A nanobody and its variants against a bacterial HPr domain-containing protein

The starting design was a 122-residue nanobody modelled against a largely helical face of a bacterial HPr domain-containing protein. All structures and binding outcomes here were predicted by computer, and none was measured.

Target sequence: MIRREVTIKNPTGLHLRPAGIFCNTASYYKCSVAFQYGNTTANAKSVLSVLGACIKSGDVITLICEGEDEEEAMEAMIKAIDDGLGE

Starting nanobody: QVQLQESGGGLVQPGGSLRLSCAASGFTDSISIMNWVRQAPGEGREWVSYIWTDDGEPYYARSVKGRFTIARDNVKNTLYLLMDSLKSDDTAVYYCARNDLFVEDLSASLHWGQGTQVTVSS

A model of the two together, with the target as the first chain:
């Protein structure tokens, strides 16, 4: 299991399109991918859960990857976020 | 049944071009993302490009922006990746993938093709 704090940088945060990209990235890995925001933990592979977290631009979340491809998943998630989630 | 089948890979010299194709069948009309993902030997998977099925807005990884073009043919239900100015760093297995984002069963949301090898070597 690996954990990493990341800042959501894109202008709209995890709204529909960026949330879709966030979820799409997570879905390609076998490991579990989750994130924590405040007292909430959400499944990064569920676009409905990602949207329900209401993550805004500038918010910090903790990514949590656990499984055989957890390092690859974490790297991909961080790269997608750093690239702006399609914005 | 849903299926994705890639084709168009091969051996090409640096500076060369290839067009990859991904034939899709059996999918319903839903908001989805179609993707090209690559994996080099000993490396993790890297998102190359993606496009939303509803509005066609493309995205490109910084490493391929300006060299690669993603396109969809809705009549043929085929996704393309046009690769120009190929470099040795582009050598990888390229996968087509579709993510149906609004399904209740997440195990049924993600569909992969089998991959096509692209080798850029002199």
């Amino acid at each position: 299991m690996i954990r990493r704090e990341v800042t959501i940088k894109n202008p709209t945060g995890l709204h529909l399109r960026p949330a879709g990209i966030f979820c799409n990235t997570a879905s390609y890995y076998k490991c579990s991918v989750a994130f924590q925001y405040g007292n909430t933990t959400a499944n990064a592979k569920s676009v409905l859960s990602v949207l329900g977290a209401c993550i805004k631009s500038g918010d910090v979340i903790t990514l949590i990857c656990e499984g055989e491809d957890e390092e690859e998943a974490m790297e991909a998630m961080i790269k997608a976020i750093d690239d702006g989630l399609g914005e | 049944q849903v299926q994705l089948q890639e084709s168009g890979g091969g051996l090409v010299q640096p500076g060369g071009s290839l067009r990859l194709s991904c034939a899709a069948s059996g999918f319903t009309d839903s908001i989805s993302i179609m993707n090209w993902v690559r994996q080099a030997p000993g490396e993790g998977r890297e998102w190359v490009s993606y496009i939303w099925t509803d509005d066609g807005e493309p995205y490109y990884a910084r490493s391929v922006k300006g060299r690669f073009t993603i396109a969809r043919d809705n009549v043929k239900n085929t996704l393309y990746l046009l690769m120009d100015s190929l470099k040795s760093d582009d050598t990888a297995v390229y996968y087509c993938a579709r993510n149906d984002l609004f399904v209740e069963d997440l195990s049924a949301s993600l569909h992969w093709g089998q991959g096509t090898q692209v080798t850029v070597s002199s």

Numbering runs sequentially along each chain, without an antibody scheme. All three binding loops, CDR1 to CDR3, took part. Binder Ile33, Asn35 and Asn99 gathered around target Asn24, while the binder's framework residues Trp47 and Trp112 lay against target Tyr28. Binder Asp54 and Asp55 formed salt bridges with target Arg17, and binder Phe102 reached a hydrophobic patch of target Leu16, Val47 and Leu48.

The first step put aspartate in place of Leu101, a CDR3 residue resting on target Gly20. Relative to the start, this made the nanobody a poorer predicted binder. The variant could not be placed reliably. Glycine offers a carboxylate no side chain to pair with, so the cost of shielding a charge from water was a likely cause.

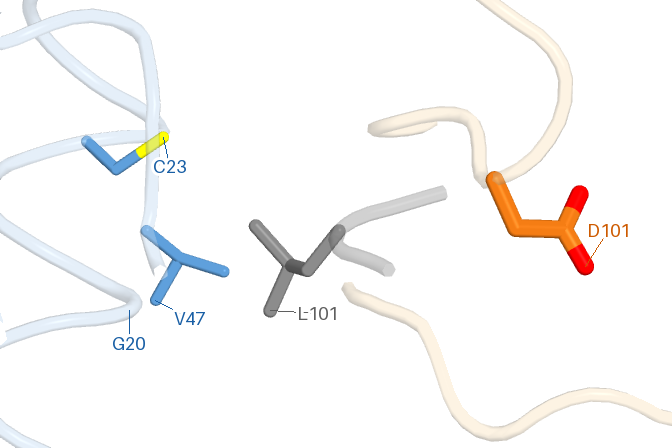
Aspartate (orange) in place of binder Leu101 (gray), laid onto the earlier pose, with target Gly20, Cys23 and Val47 (blue). Only one of the repeated predictions is pictured each time, with dashes for its possible hydrogen bonds; some don't hold up in repeat predictions, and the text doesn't count them.

The second step put aspartate in place of Leu110, which lay against target Ser27 and Tyr28. Its effect on predicted binding, again relative to the start, was to reduce it. No dependable pose emerged, but a short, charged side chain was probably a poor substitute for leucine beside an aromatic ring.

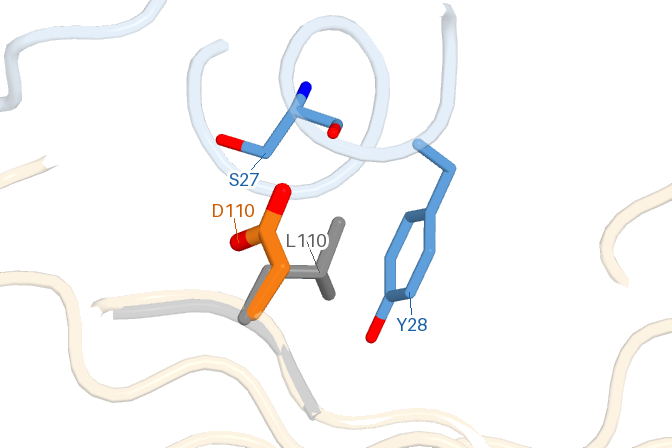
Aspartate in place of binder Leu110, overlaid on the earlier pose beside target Ser27 and Tyr28.

Next came isoleucine in place of Asn35, histidine in place of Tyr59 and lysine in place of Arg98. Asn35 had hydrogen-bonded to target Asn24 and Tyr28, Tyr59 had done so to target Asp83, and Arg98 had grazed target Tyr28. Under these changes, interaction was predicted to be disfavoured, and the start was retained. The pose was uncertain. Isoleucine's side chain cannot make hydrogen bonds, although any of the changes could have contributed.

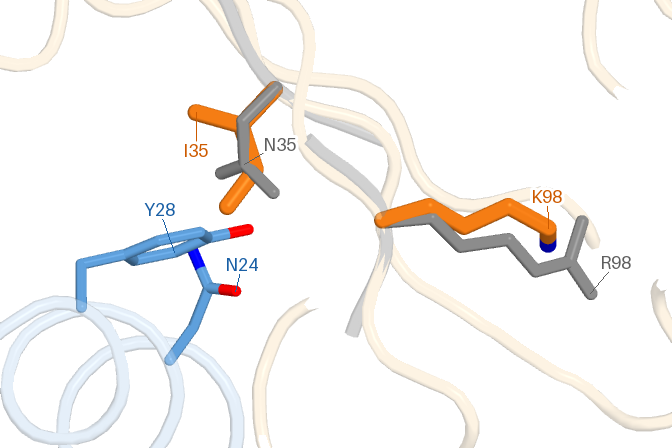
Isoleucine and lysine in place of binder Asn35 and Arg98, overlaid on the earlier pose near target Asn24 and Tyr28.

The fourth step put methionine in place of Ile33, phenylalanine in place of Tyr50 and leucine in place of Asn99. Ile33 had covered target Gly20, Ile21 and Asn24. Tyr50 had touched target Ile21 and bonded to the backbone of target Gly86, while Asn99 had hydrogen-bonded to target Asn24 and Ser27. The result was a roughly equivalent predicted binder, and it was not kept. Met33 and Phe50 preserved the old packing, and Leu99 met target Cys23 and Asn24. New nonpolar contact may have offset the lost hydrogen bonds.

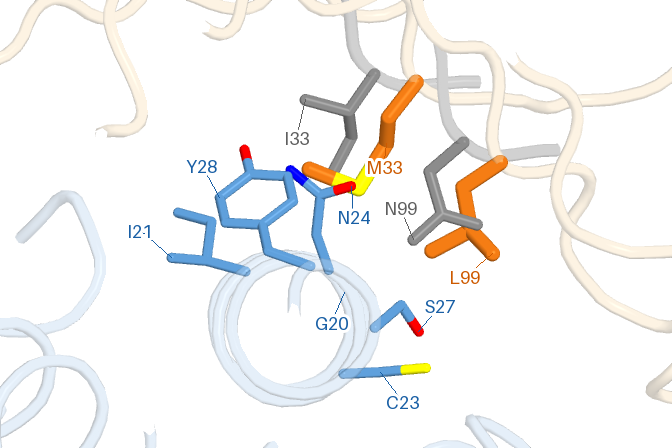
Methionine and leucine in place of binder Ile33 and Asn99, with target Gly20, Ile21, Cys23 and Asn24.

The fifth step put phenylalanine in place of Asn99, the partner of target Asn24 and Ser27, and changed nothing else. What this did to predicted binding was improve it, giving a new best design so far. The ring lay across target Cys23, Asn24 and Ser27 and reached target Val47. Filling the space between these helices was apparently worth more than asparagine's hydrogen bonds.

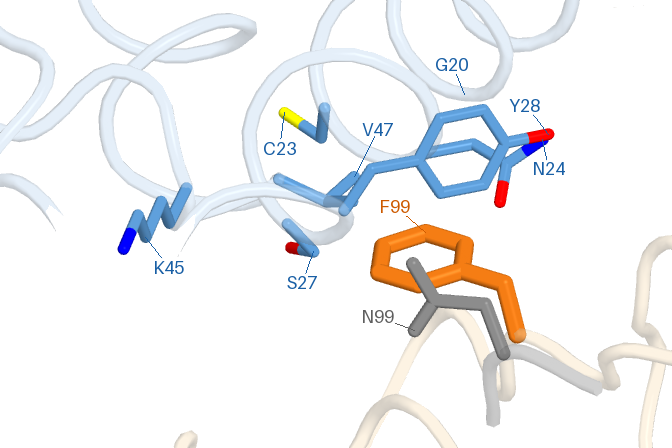
Phenylalanine in place of binder Asn99, with target Cys23, Asn24, Ser27 and Val47.

That design then received tyrosine in place of Trp52, which leaned on target Arg17 and Ile21, and serine in place of the new Phe99. Interaction was predicted to be strongly disfavoured, and both changes were dropped. No convincing arrangement was found. Both side chains had become smaller and more polar, so lost packing at either site could have been responsible.

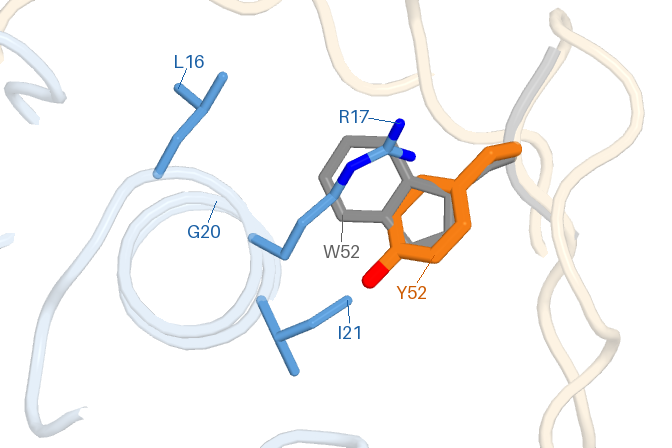
Tyrosine in place of binder Trp52, overlaid on the earlier pose near target Arg17, Gly20 and Ile21.

The seventh step put leucine in place of Ile33, lysine in place of Leu106 and glycine in place of Leu110. The old residues had touched, respectively, the target helix around Ile21, target Ser46, and target Ser27 and Tyr28. This made a much poorer predicted binder than the best design so far. Its contacts were unresolved. Glycine removed a side chain beside target Tyr28, but the altered branching at 33 or the new charge could also have mattered.

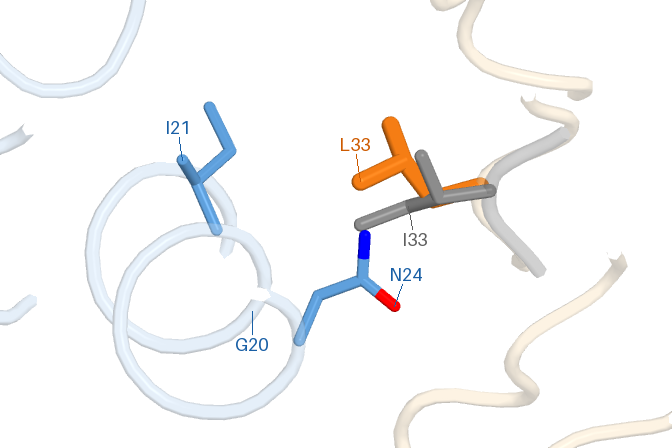
Leucine in place of binder Ile33, with target Gly20, Ile21 and Asn24.

The eighth step put serine in place of Glu57, which had no consistent partner, and glutamate in place of Leu106, which rested on target Ser46. The effect was to improve predicted binding, and both were carried forward with Phe99. Glu106 hydrogen-bonded to target Asn43 and Ser46, Ser57 brushed target Arg17, and binder Arg62 gained a salt bridge to target Asp83. Glutamate plausibly suited its polar neighbours better than leucine had, though neither change was tried alone.

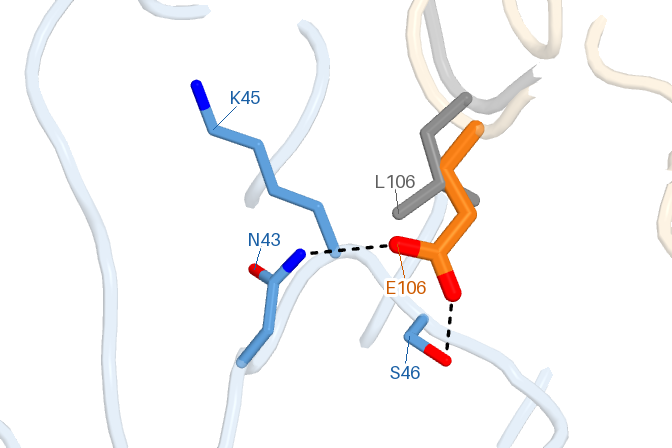
Glutamate in place of binder Leu106, with target Asn43, Lys45 and Ser46.

Then came asparagine in place of Tyr59, leucine in place of Phe102 and valine in place of Leu110. By now Tyr59 contacted target Gly86, Phe102 target Leu16 and Leu48, and Leu110 target Ser27 and Tyr28. Interaction was predicted to be favoured, and this became the best design so far. Yet Asn59 had no lasting contact, Leu102 only skimmed the hydrophobic patch, Val110 kept just target Ser27, and binder Arg62 lost its salt bridge. The contacts did not explain the gain.

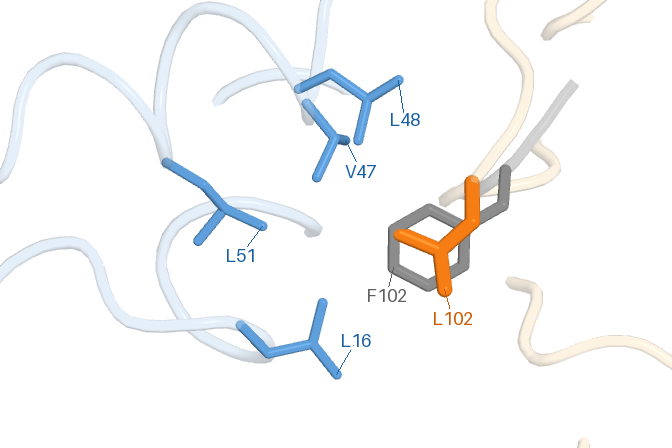
Leucine in place of binder Phe102, with target Leu16, Val47, Leu48 and Leu51.

The tenth step put asparagine in place of Tyr50, isoleucine in place of Leu101 and tryptophan in place of Val103. Tyr50 had lain on target Ile21 and Leu101 on target Leu16, Gly20 and Val47, while Val103 had grazed target Leu48. The variant was a far poorer predicted binder and was set aside. It had no reliable pose, leaving lost packing at 50 and crowding in CDR3 as possible causes.

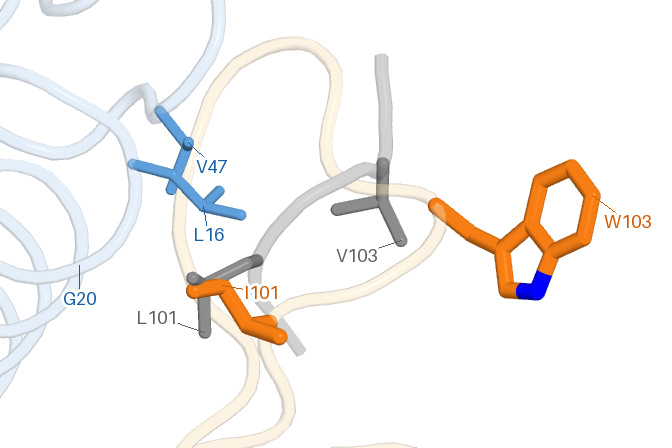
Isoleucine and tryptophan in place of binder Leu101 and Val103, with target Leu16, Gly20 and Val47.

The next step put leucine in place of Ile31, tryptophan in place of Ile33 and aspartate in place of Glu104. Ile33 had sat on target Gly20, Ile21 and Asn24, whereas Ile31 had only brushed target Leu16 and Arg17, and Glu104 target Leu48. Together the changes sharply reduced predicted binding. The complex could not be modelled with confidence. Tryptophan may have been too bulky so near the helix, though its effect was not isolated.

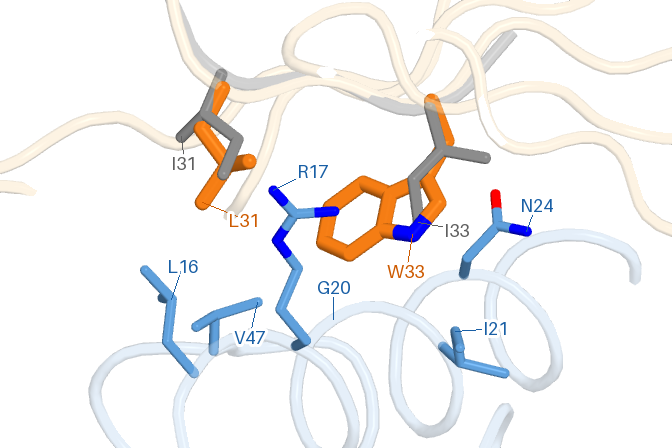
Tryptophan and leucine in place of binder Ile33 and Ile31, overlaid on the earlier pose near target Leu16, Arg17, Gly20, Ile21 and Asn24.

The twelfth step put phenylalanine back in place of Leu102, which skimmed the hydrophobic patch, and leucine back in place of Val110, which touched target Ser27. Predicted interaction was essentially unaffected, so the design from the ninth step stood. Phe102 covered target Leu16, Val47, Leu48 and Leu51, and Leu110 regained target Tyr28. Binder Trp47, however, lost a hydrogen bond to that tyrosine, and binder Glu106 switched its bond from target Asn43 to Ser46. Gains and losses may have cancelled.

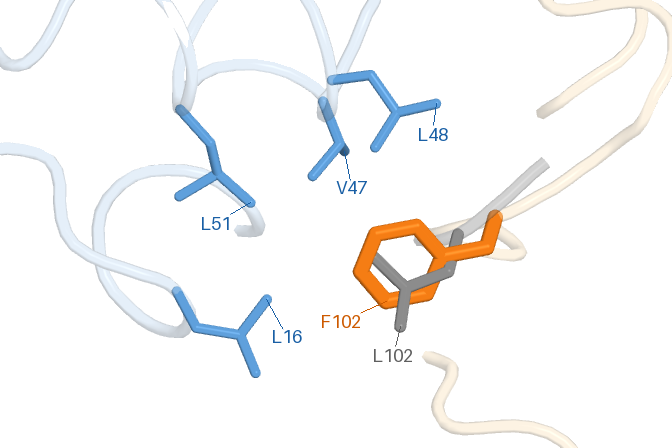
Phenylalanine in place of binder Leu102, with target Leu16, Val47, Leu48 and Leu51.

Next were tyrosine in place of Ile33, threonine in place of Asn35 and tyrosine in place of Glu106. Ile33 had rested on the target helix, Asn35 had bonded to target Asn24 and Tyr28, and Glu106 to target Asn43. These made the nanobody a much poorer predicted binder than the best design so far. Its placement was unclear. Extra bulk at 33 and disrupted hydrogen bonds were both plausible reasons.

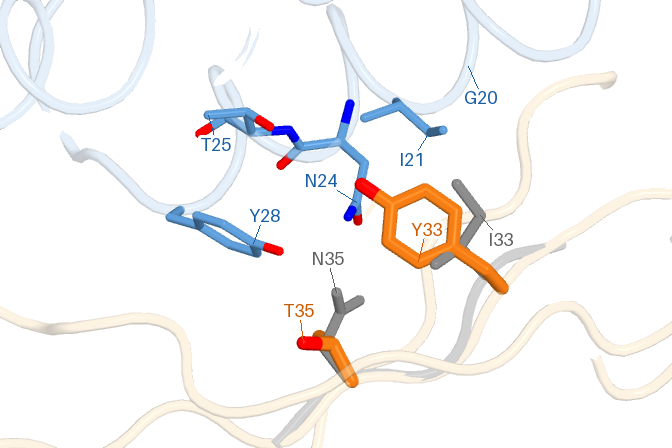
Tyrosine and threonine in place of binder Ile33 and Asn35, overlaid on the earlier pose near target Ile21, Asn24 and Tyr28.

The fourteenth step put leucine in place of Tyr50, which lay on target Ile21, along with phenylalanine in place of Leu102 and leucine in place of Val110 as before. This improved predicted binding, and all three were kept. Leu50 still met target Ile21, Phe102 covered the hydrophobic patch, Leu110 reached target Tyr28, and binder Arg62 again paired with target Asp83. Only Leu50 distinguished this variant from the twelfth, so it made the difference in this background. The smaller side chain perhaps let its neighbours settle more favourably.

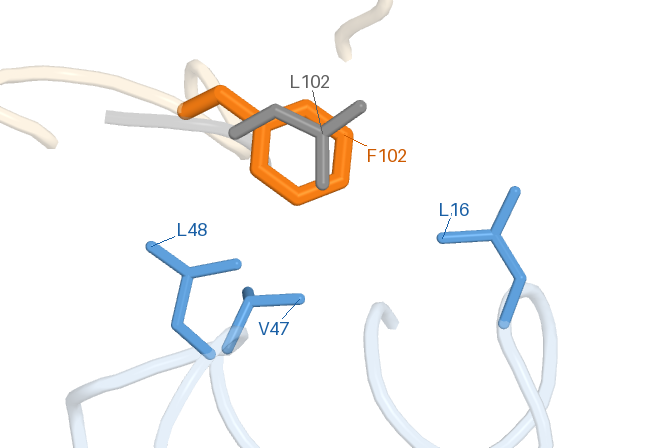
Phenylalanine in place of binder Leu102, with target Leu16, Val47 and Leu48.

That design then received leucine in place of Ile33, serine in place of Asn35 and serine in place of Asp55. The first two positions had contacted the target between Gly20 and Tyr28, and Asp55 had paired with target Arg17. Interaction was predicted to be strongly disfavoured. Leu33 retained only target Ile21, and the serines scarcely reached the old partners. Packing, hydrogen bonds and a salt bridge disappeared together, probably accounting for the decline.

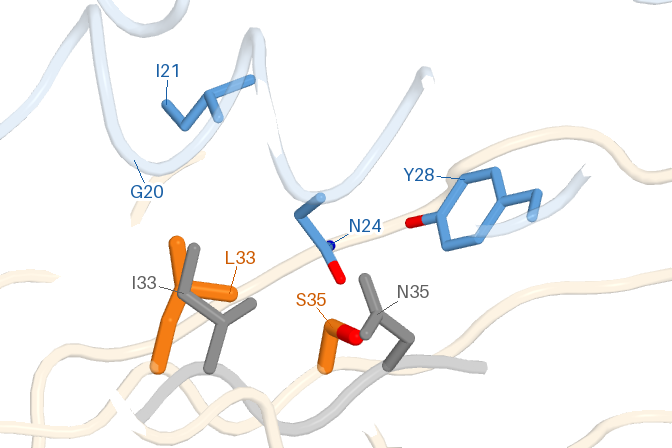
Leucine and serine in place of binder Ile33 and Asn35, with target Gly20, Ile21, Asn24 and Tyr28.

The sixteenth step put glutamate in place of Phe99, which spanned target Cys23, Asn24, Ser27 and Val47. This alone made a far poorer predicted binder than the best design so far. No trustworthy pose resulted. The change likely gave up the ring's packing while pushing an unpaired charge into a partly nonpolar site.

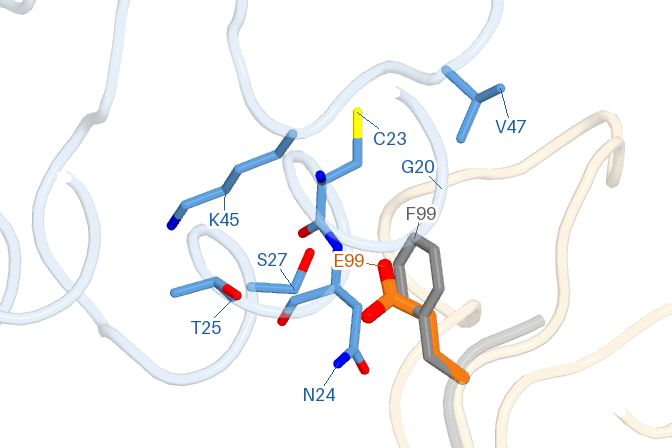
Glutamate in place of binder Phe99, overlaid on the earlier pose near target Cys23, Asn24, Ser27 and Val47.

The seventeenth step put aspartate in place of Ile31, tryptophan in place of Asp55 and valine in place of Leu110. Ile31 had grazed target Leu16, Asp55 had paired with target Arg17, and Leu110 had touched target Ser27 and Tyr28. The effect was a large reduction in predicted binding. Asp31 found no regular partner, Trp55 lay against the arginine without a salt bridge, and Val110 hardly reached target Ser27. Valine at 110 had appeared in an improved variant, so the lost charge pair was a reasonable but unproven suspect.

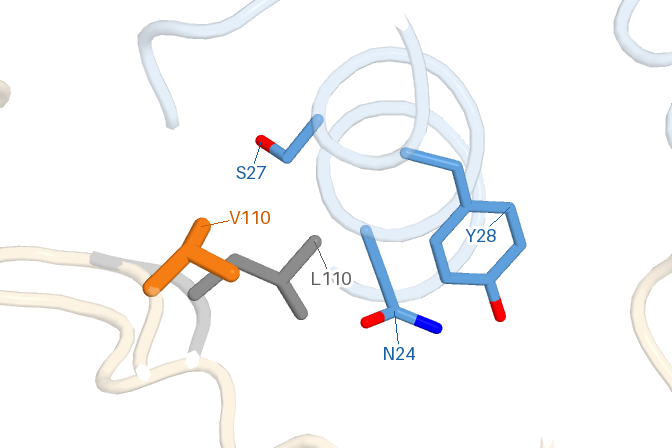
Valine in place of binder Leu110, with target Asn24, Ser27 and Tyr28.

The best design overall came from the fourteenth step and differed from the start by Leu50, Ser57, Asn59, Phe99 and Glu106. It had a confidently modelled interface and was predicted to bind far better than the start.

Its sequence: QVQLQESGGGLVQPGGSLRLSCAASGFTDSISIMNWVRQAPGEGREWVSLIWTDDGSPNYARSVKGRFTIARDNVKNTLYLLMDSLKSDDTAVYYCARFDLFVEDESASLHWGQGTQVTVSS

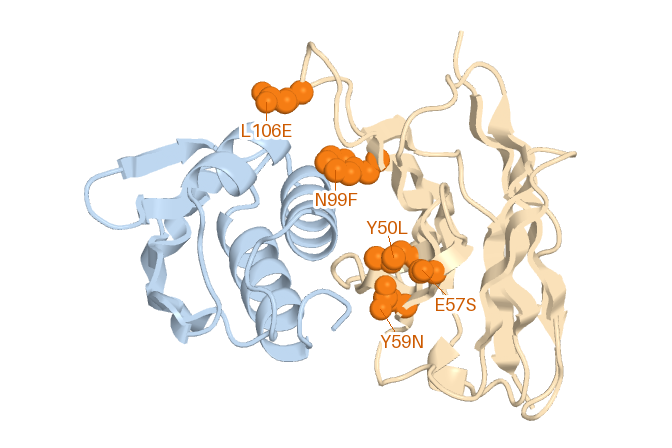
The final complex, with the target pale blue, the binder pale orange and side chains that differ from the start as orange spheres.

The predictions favoured a binder with hydrophobic side chains against the target's helices: phenylalanine at binder position 99, reaching from target Asn24 to Val47, leucine at 50 on target Ile21, and leucine at 101 over target Gly20. Position 33 suited isoleucine and tolerated methionine in one combination, while variants with leucine or aromatic residues there fared much worse, always alongside other changes. Improved designs held either phenylalanine or leucine at 102, and leucine or valine at 110.

Around that core, the favoured designs kept binder Asn35 bonded to target Asn24 and Tyr28, the framework tryptophans against that tyrosine, binder Trp52, Asp54 and Asp55 at target Arg17, and binder Glu106 by target Ser46, although none of these was tested alone. The predictions argued most directly against negative charge at binder positions 99, 101 and 110.